Biochemist: The target is a DUF2399 domain-containing protein from an unclassified Streptomyces.

Target sequence: MVGDRQSPLDGLGVVLLPAGTTGLRLDLHSRNLIFVENLQAAEALLELLAPSGEPPAILYHAGMPSHDILTHITALADQAAHVAIAPDADLGGTRIATAIWNSLTQTAQQRSVICDIGMTPTHTPQEPWPPDSPVWADLRTMLSSPAAALANGCLTRGYPVEQEGCIVEAMITHLNEAGAQ

Starting minibinder: RRRLRRSRVRARGATLEPEDDPDDSLLVAPATLLDDPDYDDALIVFGNSRIFIDEDADDDVDFEVFLYER

Co-folded model of the target and the binder:
Amino acid sequence: MVGDRQSPLDGLGVVLLPAGTTGLRLDLHSRNLIFVENLQAAEALLELLAPSGEPPAILYHAGMPSHDILTHITALADQAAHVAIAPDADLGGTRIATAIWNSLTQTAQQRSVICDIGMTPTHTPQEPWPPDSPVWADLRTMLSSPAAALANGCLTRGYPVEQEGCIVEAMITHLNEAGAQ
Amino acid sequence: RRRLRRSRVRARGATLEPEDDPDDSLLVAPATLLDDPDYDDALIVFGNSRIFIDEDADDDVDFEVFLYER
């Protein structure tokens, strides 16, 4: 075993690491870890929050994380004091958030929240799911999951909320509440 | 408004190859990162992260670091 070598990653940026990679350690260097489902959401968050003295680390996942990605998530979430899992507010988001939540250690779970971005008052309402859509029953099954509050929000609104239009405001609210605790 | 400067790092076992070359500096939008087939299933983290490479790593590893211009 020889010592670690720090890459010359000095500043704000983006790391892309193949999911199966071993022999590397990624230090988030942040008290806050935010999971987002959309690349444009990650860009918007970083651009607006970068001027702060303590910018968050933002993990972009493209839909459902693979097993290898979930293994990385377990280790990364243990580094943060506060974790926000901010999927799209729809059935897929409840399932993705549940998978991420279940990958966390119990200690990390105690520092984590699954956010309902649809609670942001500036989101744009979308077309409601048809009354005969299976989405209603499927969302009800998620009421017994770690994503229950998100599932309930989805059922109450009756339409999906994608994160591009509201993720920054939702995460600023989250970060302010986390700082107040 | 912000632009990314490409800094590529490649680990070959315990050997680090040059990460940054002025001739390889490129301005990319983060969305173009998804077009690289080497990262079909990749961990993508935005922020002020640091990467540490174990010198006893078993396999060659390709990863990319992109920095926002100051």
């Amino acid at each position: 075993m020889v010592g670690d070598r720090q890459s010359p990653l000095d500043g704000l940026g983006v790391v892309l690491l193949p999911a199966g990679t071993t022999g590397l350690r990624l230090d988030l260097h942040s008290r806050n870890l935010i999971f987002v489902e959309n690349l444009q959401a990650a860009e918007a968050l970083l651009e607006l929050l970068a001027p702060s003295g303590e910018p968050p680390a933002i993990l972009y996942h493209a839909g459902m994380p693979s097993h290898d990605i979930l293994t990385h998530i377990t280790a990364l979430a243990d580094q943060a004091a506060h974790v926000a899992i901010a999927p799209d507010a729809d059935l897929g988001g409840t399932r993705i958030a549940t998978a991420i939540w279940n990958s966390l250690t119990q200690t990390a779970q105690q520092r984590s929240v699954i956010c309902d971005i649809g609670m942001t008052p500036t989101h744009t309402p979308q077309e409601p799911w048809p009354p005969d859509s299976p989405v209603w029953a499927d969302l009800r099954t998620m009421l017994s999951s770690p994503a229950a509050a998100l599932a309930n929000g989805c059922l109450t609104r009756g339409y999906p909320v994608e994160q591009e239009g509201c993720i920054v405001e939702a995460m600023i609210t989250h970060l302010n509440e986390a700082g107040a605790q | 408004r912000r632009r990314l400067r490409r800094s590529r790092v490649r680990a070959r076992g315990a050997t680090l190859e040059p990460e940054d070359d002025p001739d390889d500096s490129l301005l990319v939008a983060p969305a173009t990162l998804l077009d690289d087939p080497d990262y079909d299933d990749a961990l993508i983290v935005f922020g002020n992260s640091r990467i540490f490479i174990d010198e006893d790593a078993d396999d060659d590893v390709d990863f990319e670091v992109f920095l926002y211009e100051r």

Structural biologist: All the structures and binding outcomes here are computed, and none is measured.

Biochemist: The first trial makes p.Phe52Arg, p.Val61Gln, p.Glu64Phe and p.Leu67Asn in the binder. What happens?

Structural biologist: Together they are predicted to strengthen binding, and this design becomes the reference. On the binder's fourth strand, Arg52 touches less than phenylalanine did but stays against target Asp27, a suitable partner for its charge. Gln61, in a loop, hydrogen-bonds to the target's Thr22 backbone. On the fifth strand, Phe64 adds nonpolar contact with target Leu16, and Asn67 bonds to the backbone of target Pro8. Any of these could contribute.

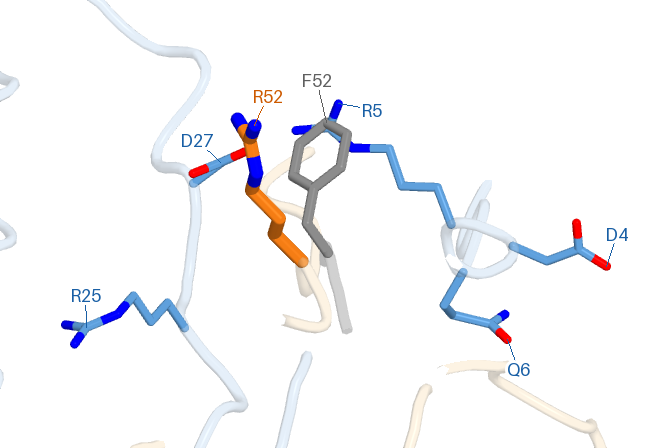
Binder p.Phe52Arg near target Arg25 and Asp27, with the old side chain gray, the new one orange and target residues blue. Only one of the repeated predictions is pictured each time, with dashes for its possible hydrogen bonds; the text goes by what most predictions agree on, which may be fewer bonds.

Biochemist: What about p.Leu33Met, p.Ile44Phe, p.Arg52Asn and p.Val65Trp?

Structural biologist: That set is expected to hurt, so the reference stays. The binder's helical Met33 still meets target Leu16, while Phe44, on the third strand, also reaches target Leu39, and Trp65 touches more than valine did. Extra contact evidently isn't enough. Asn52 hydrogen-bonds to target Asp27 but lacks a positive charge, which may matter.

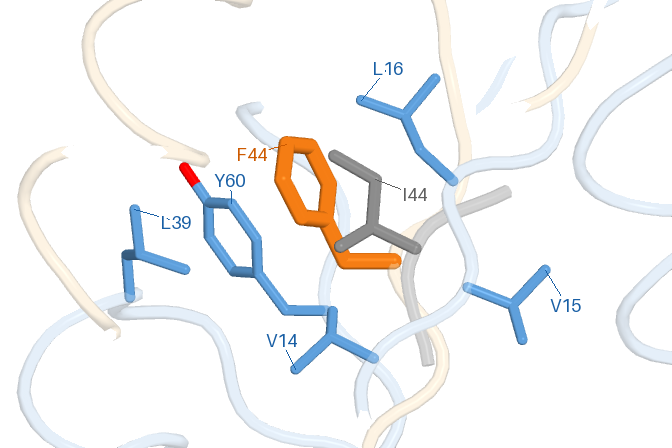
Binder p.Ile44Phe beside target Leu16, Leu39 and Tyr60.

Biochemist: And p.Glu55Trp in a loop, with p.Phe63Trp, p.Asn67Val and p.Tyr68Leu on the fifth strand?

Structural biologist: They are predicted to weaken binding greatly. Binder positions 55 and 67 give up hydrogen bonds to the backbone of target Met1 and Pro8. Trp63 keeps target Leu17 but loses Leu24. Where binder Tyr68 rested against target Leu12, Gly13 and Leu46, leucine only grazes Gly13. The cost may be spread across these losses.

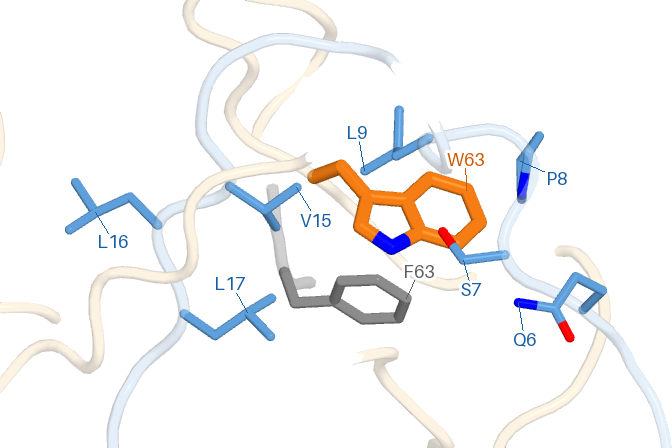
Binder p.Phe63Trp near target Pro8, Val15 and Leu17.

Biochemist: How do the loop swaps p.Leu16Met and p.Gln61Glu fare?

Structural biologist: The prediction is weaker binding. Binder Met16 shifts from target Arg5 and Gln6 to Ser7. Glu61 makes additional hydrogen bonds to target Thr22 and Gly23 but loses Leu24. Those bonds may not repay the cost of partly removing a charge from water, though either swap could be responsible.

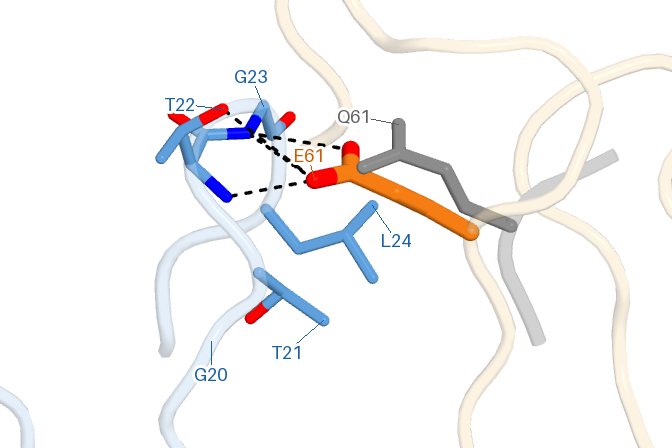
Binder p.Gln61Glu beside target Thr21, Thr22, Gly23 and Leu24.

Biochemist: Suppose we take p.Leu4Arg, on the first strand, with p.Arg52Leu?

Structural biologist: That pair is expected to hurt badly. Binder Leu4 only brushed target Val14, and arginine finds no lasting partner. Leu52 keeps the backbone bond to target Arg25 and the contact with Asp27, but cannot complement that acid's charge. This may contribute, although the contacts hardly explain so large a drop.

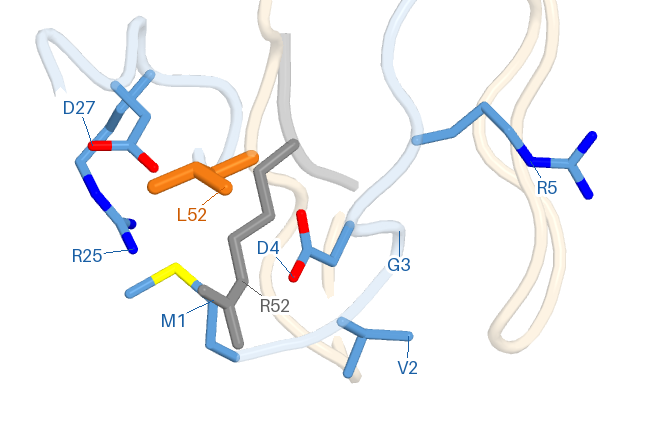
Binder p.Arg52Leu near target Arg25 and Asp27.

Biochemist: What comes of p.Phe46Thr and p.Tyr68Val?

Structural biologist: Binding is predicted to weaken. Binder Phe46, on the third strand, spans target Val14, Leu39, Ala42, Glu43 and Leu46. Of those, threonine keeps only Val14 and Leu46, though it adds a bond to the target's Ile58 backbone. Binder Val68 retains just target Leu12. Both small side chains probably leave nonpolar surface uncovered.

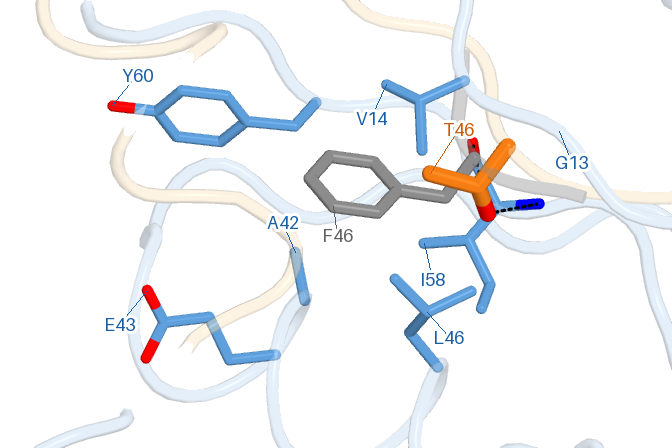
Binder p.Phe46Thr among target Val14, Ala42, Glu43, Leu46 and Ile58.

Biochemist: And p.Asp41Ala with p.Phe46Leu?

Structural biologist: These are predicted to weaken binding sharply, and the binder can't be placed reliably. In the reference, its loop residue Asp41 hydrogen-bonds to target Ser66, despite lying near the like-charged Asp68. Alanine would remove both the bond and the repulsion, while leucine at binder position 46 offers less surface than the ring. Without a dependable structure, these remain guesses at the cause.

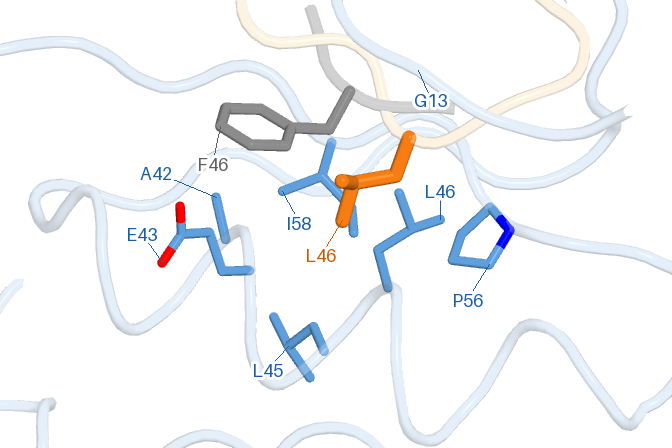
Binder p.Phe46Leu, laid onto the earlier design's pose, near target Ala42, Glu43, Leu46 and Ile58.

Biochemist: What do p.Ile44Thr and p.Val45Ser do on the third strand?

Structural biologist: They are expected to hurt a great deal, again leaving the placement uncertain. In the reference, binder Ile44 lies against target Leu16 and Tyr60, and binder Val45 against target Leu26 and Leu59. Both also make backbone bonds to the target. Hydroxyl groups probably suit these greasy surroundings poorly, and serine is less inclined than valine to form a strand.

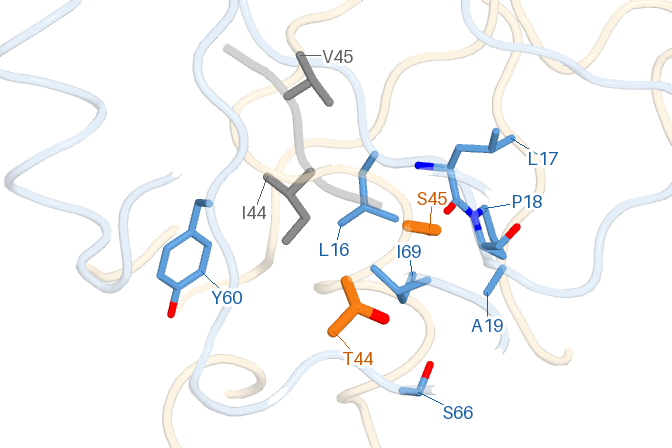
Binder p.Ile44Thr and p.Val45Ser, laid onto the earlier design's pose, near target Leu16, Leu17 and Tyr60.

Biochemist: How about p.Leu43Val, p.Phe46Leu, p.Ile53Leu and p.Tyr68Leu?

Structural biologist: Much weaker binding is predicted, with no trustworthy arrangement of the complex. In the reference, binder Leu43 reaches target Leu26, Leu59, Ile69, His72 and Leu76, and binder Ile53 touches target Leu24. These strand swaps shorten the first, reshape the second and remove the rings at 46 and 68. Being hydrophobic seems insufficient without the matching shape.

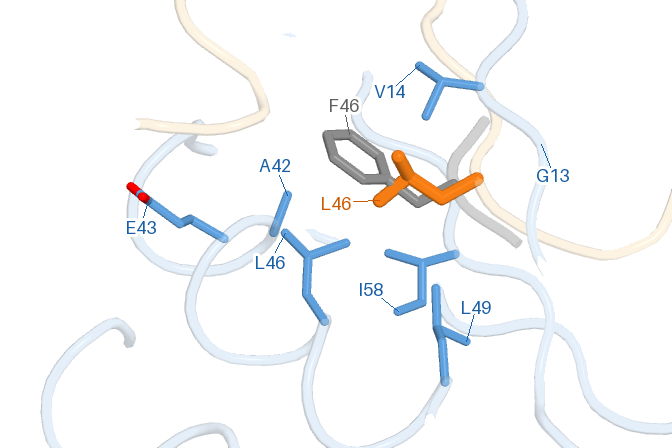
Binder p.Phe46Leu near target Val14, Ala42, Leu46 and Ile58.

Biochemist: What about p.Ala57His, in a loop, with p.Tyr68Ile?

Structural biologist: The pair is expected to hurt severely. Yet binder His57 still touches target Gly23, and Ile68 keeps tyrosine's partners. Elsewhere, binder Ser49 loses target Leu26 and Leu28, including a hydrogen bond. The contacts at the swapped positions don't explain the outcome.

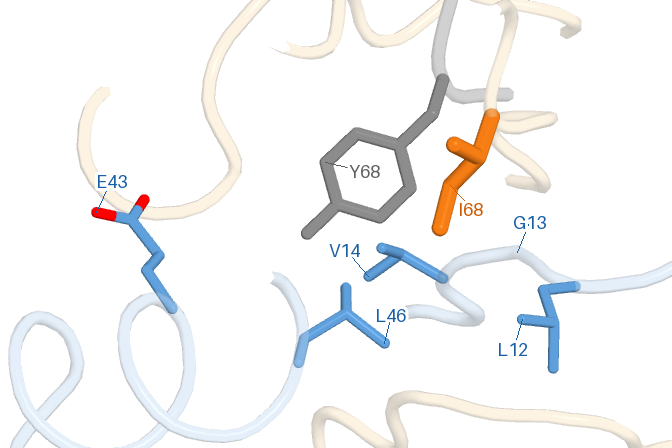
Binder p.Tyr68Ile beside target Leu12, Gly13 and Leu46.

Biochemist: And p.Leu16Ile, p.Ile44Ser and p.Asn48Phe?

Structural biologist: They are predicted to weaken binding drastically, and no reliable binding position emerges. In the reference, binder Leu16 touches target Arg5 and Gln6, and the loop residue Asn48 hydrogen-bonds to target Ser30, which a phenylalanine side chain cannot do. Serine at binder 44 would again put a hydroxyl by target Leu16 and Tyr60, a plausible but unproven cause.

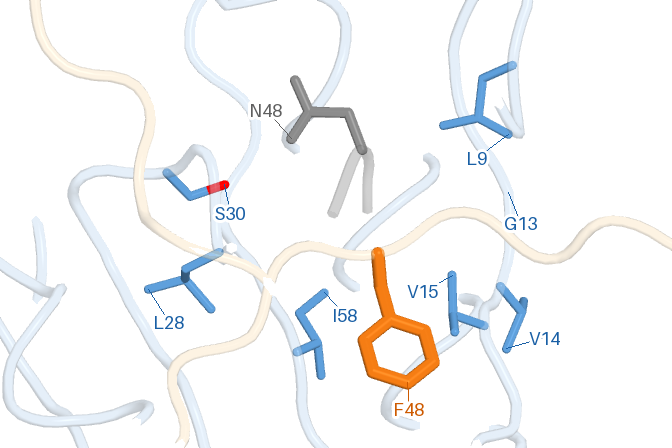
Binder p.Asn48Phe, laid onto the earlier design's pose, near target Leu28 and Ser30.

Biochemist: How do p.Phe66His and p.Tyr68Met fare on the fifth strand?

Structural biologist: They are expected to hurt. Both keep their backbone bonds, but binder His66 trades side-chain contact with target Val14 for Leu16, and Met68 loses target Gly13. A more polar ring and a flexible chain may cover this nonpolar stretch less well.

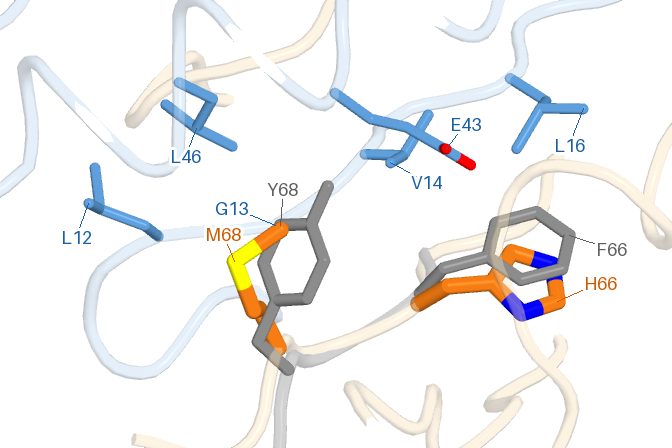
Binder p.Phe66His and p.Tyr68Met near target Leu12, Gly13, Val14 and Leu16.

Biochemist: What happens with p.Pro30Ile and p.Asn48Arg?

Structural biologist: These are predicted to strengthen binding, giving a new reference. In the binder's helix, position 30 moves from target Val14 to Leu39, while binder Leu26 and Leu27 pick up target Val14, Leu39 and Gln40. Removing proline may let the helix sit more snugly. Binder Arg48 gives up the bond to target Ser30, but its long chain reaches Leu12 and Pro55. The credit can't be divided.

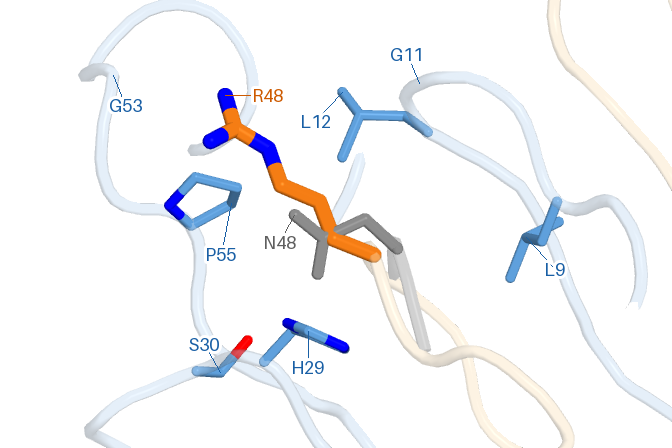
Binder p.Asn48Arg near target Leu12, Ser30 and Pro55.

Biochemist: And p.Ala14Gly, on the second strand, with p.Ile44Val and p.Asn67Pro?

Structural biologist: The combination is expected to help, and it becomes the reference. Binder Val44 keeps target Leu16 and Tyr60, so a smaller branched hydrocarbon seems sufficient there, and binder Leu34 now reaches that same leucine. Gly14 comes faintly into contact with target Asp4, Arg5 and Gln6, while Pro67 stays marginal, like the asparagine before it. The source of the gain is unclear.

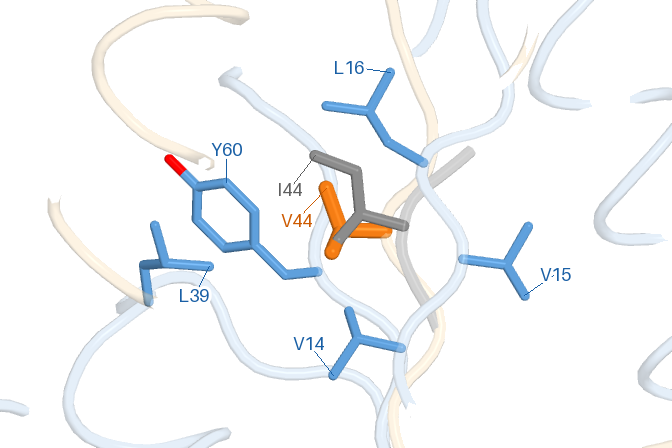
Binder p.Ile44Val beside target Leu16 and Tyr60.

Biochemist: What do p.Phe46Trp and p.Phe63Asp do?

Structural biologist: They are predicted to weaken binding substantially. Despite its size, binder Trp46 loses target Leu39 and Glu43, suggesting a poorer fit. Binder Phe63 lay against target Pro8 and Leu24, whereas aspartate holds on to nothing, as one might expect of a charge facing nonpolar residues.

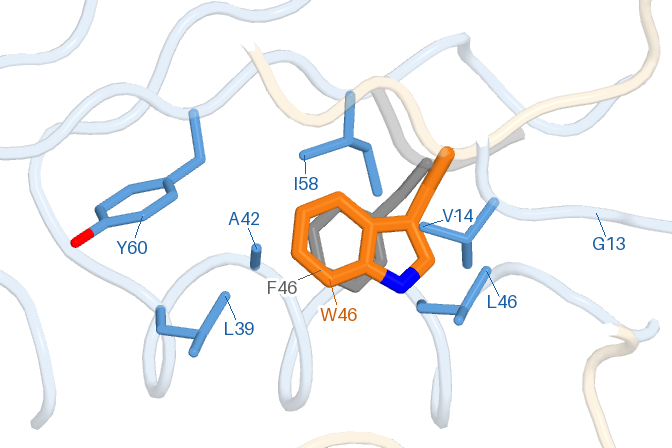
Binder p.Phe46Trp among target Val14, Leu39, Ala42 and Leu46.

Biochemist: How about p.Leu16Met, p.Ala57His, p.Asp62Asn and p.Phe66Leu?

Structural biologist: This set is expected to hurt considerably. Binder Met16 lets go of target Pro8, and Leu66 keeps only the backbone bond to target Val14. Asn62, on the fifth strand, remains peripheral. His57 gains target Leu24 and a bond to the Thr22 backbone, but the nonpolar losses may outweigh that.

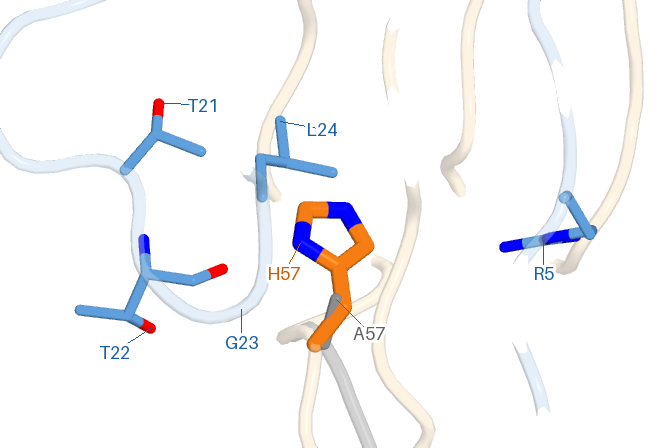
Binder p.Ala57His beside target Thr22, Gly23 and Leu24.

Biochemist: And p.Leu4Tyr with p.Pro67Asn?

Structural biologist: Stronger binding is predicted, so both swaps enter the reference. Binder position 4 has no persistent target contact before or after, and Asn67, like proline, only skims the target near Leu12. Elsewhere, binder Ile30 gains target Val14 and binder Leu43 regains target Leu26, while other contacts go. Removing proline could ease the strand's geometry, but proline arrived in a favorable trial, so the explanation stays open.

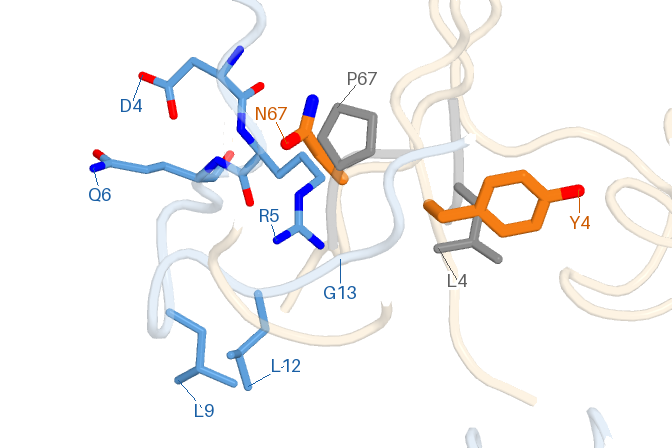
Binder p.Pro67Asn and p.Leu4Tyr near target Gln6, Leu9, Leu12 and Gly13.

Biochemist: Which design comes out best overall?

Structural biologist: This latest reference, which is predicted to bind far more strongly than the start, with a confidently modelled interface. It carries p.Leu4Tyr, p.Ala14Gly, p.Pro30Ile, p.Ile44Val, p.Asn48Arg, p.Phe52Arg, p.Val61Gln, p.Glu64Phe and p.Leu67Asn.

Final sequence: RRRYRRSRVRARGGTLEPEDDPDDSLLVAIATLLDDPDYDDALVVFGRSRIRIDEDADDDQDFFVFNYER

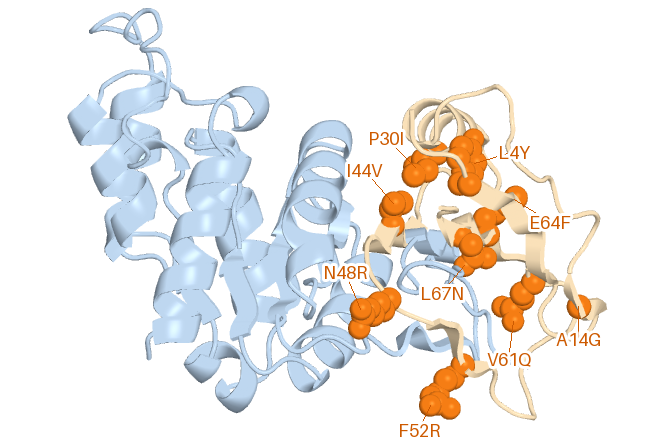
The whole final complex, with the target pale blue, the binder pale orange and side chains that differ from the start as orange spheres.

Biochemist: So what does this target want from a binder?

Structural biologist: The predictions favor strands that make backbone bonds along target Leu12 to Leu17, Arg25 to Asp27 and Ile58 to Tyr60, backed by well-fitted hydrophobic side chains. On the binder, that means Leu43, valine or isoleucine at 44, Val45, and Phe46 reaching toward target Leu39, Ala42 and Leu46. They also favor Phe63, Phe64, Phe66 and Tyr68 along target Leu12 to Leu17, and a helix with Ile30 against target Val14 and Leu39.

Around that core, the preferred binder has Arg48 against target Leu12 and Pro55, Arg52 in a salt bridge with target Asp27, and Gln61 bonding to the target's Thr22 backbone.

Swaps always came in groups, so each preference is an inference. With that caveat, the predictions argue against hydroxyl side chains at binder 44 and 45, histidine at 57, aspartate at 63, and replacing Leu16, Phe46, Phe66 or Tyr68, even with another hydrophobic residue.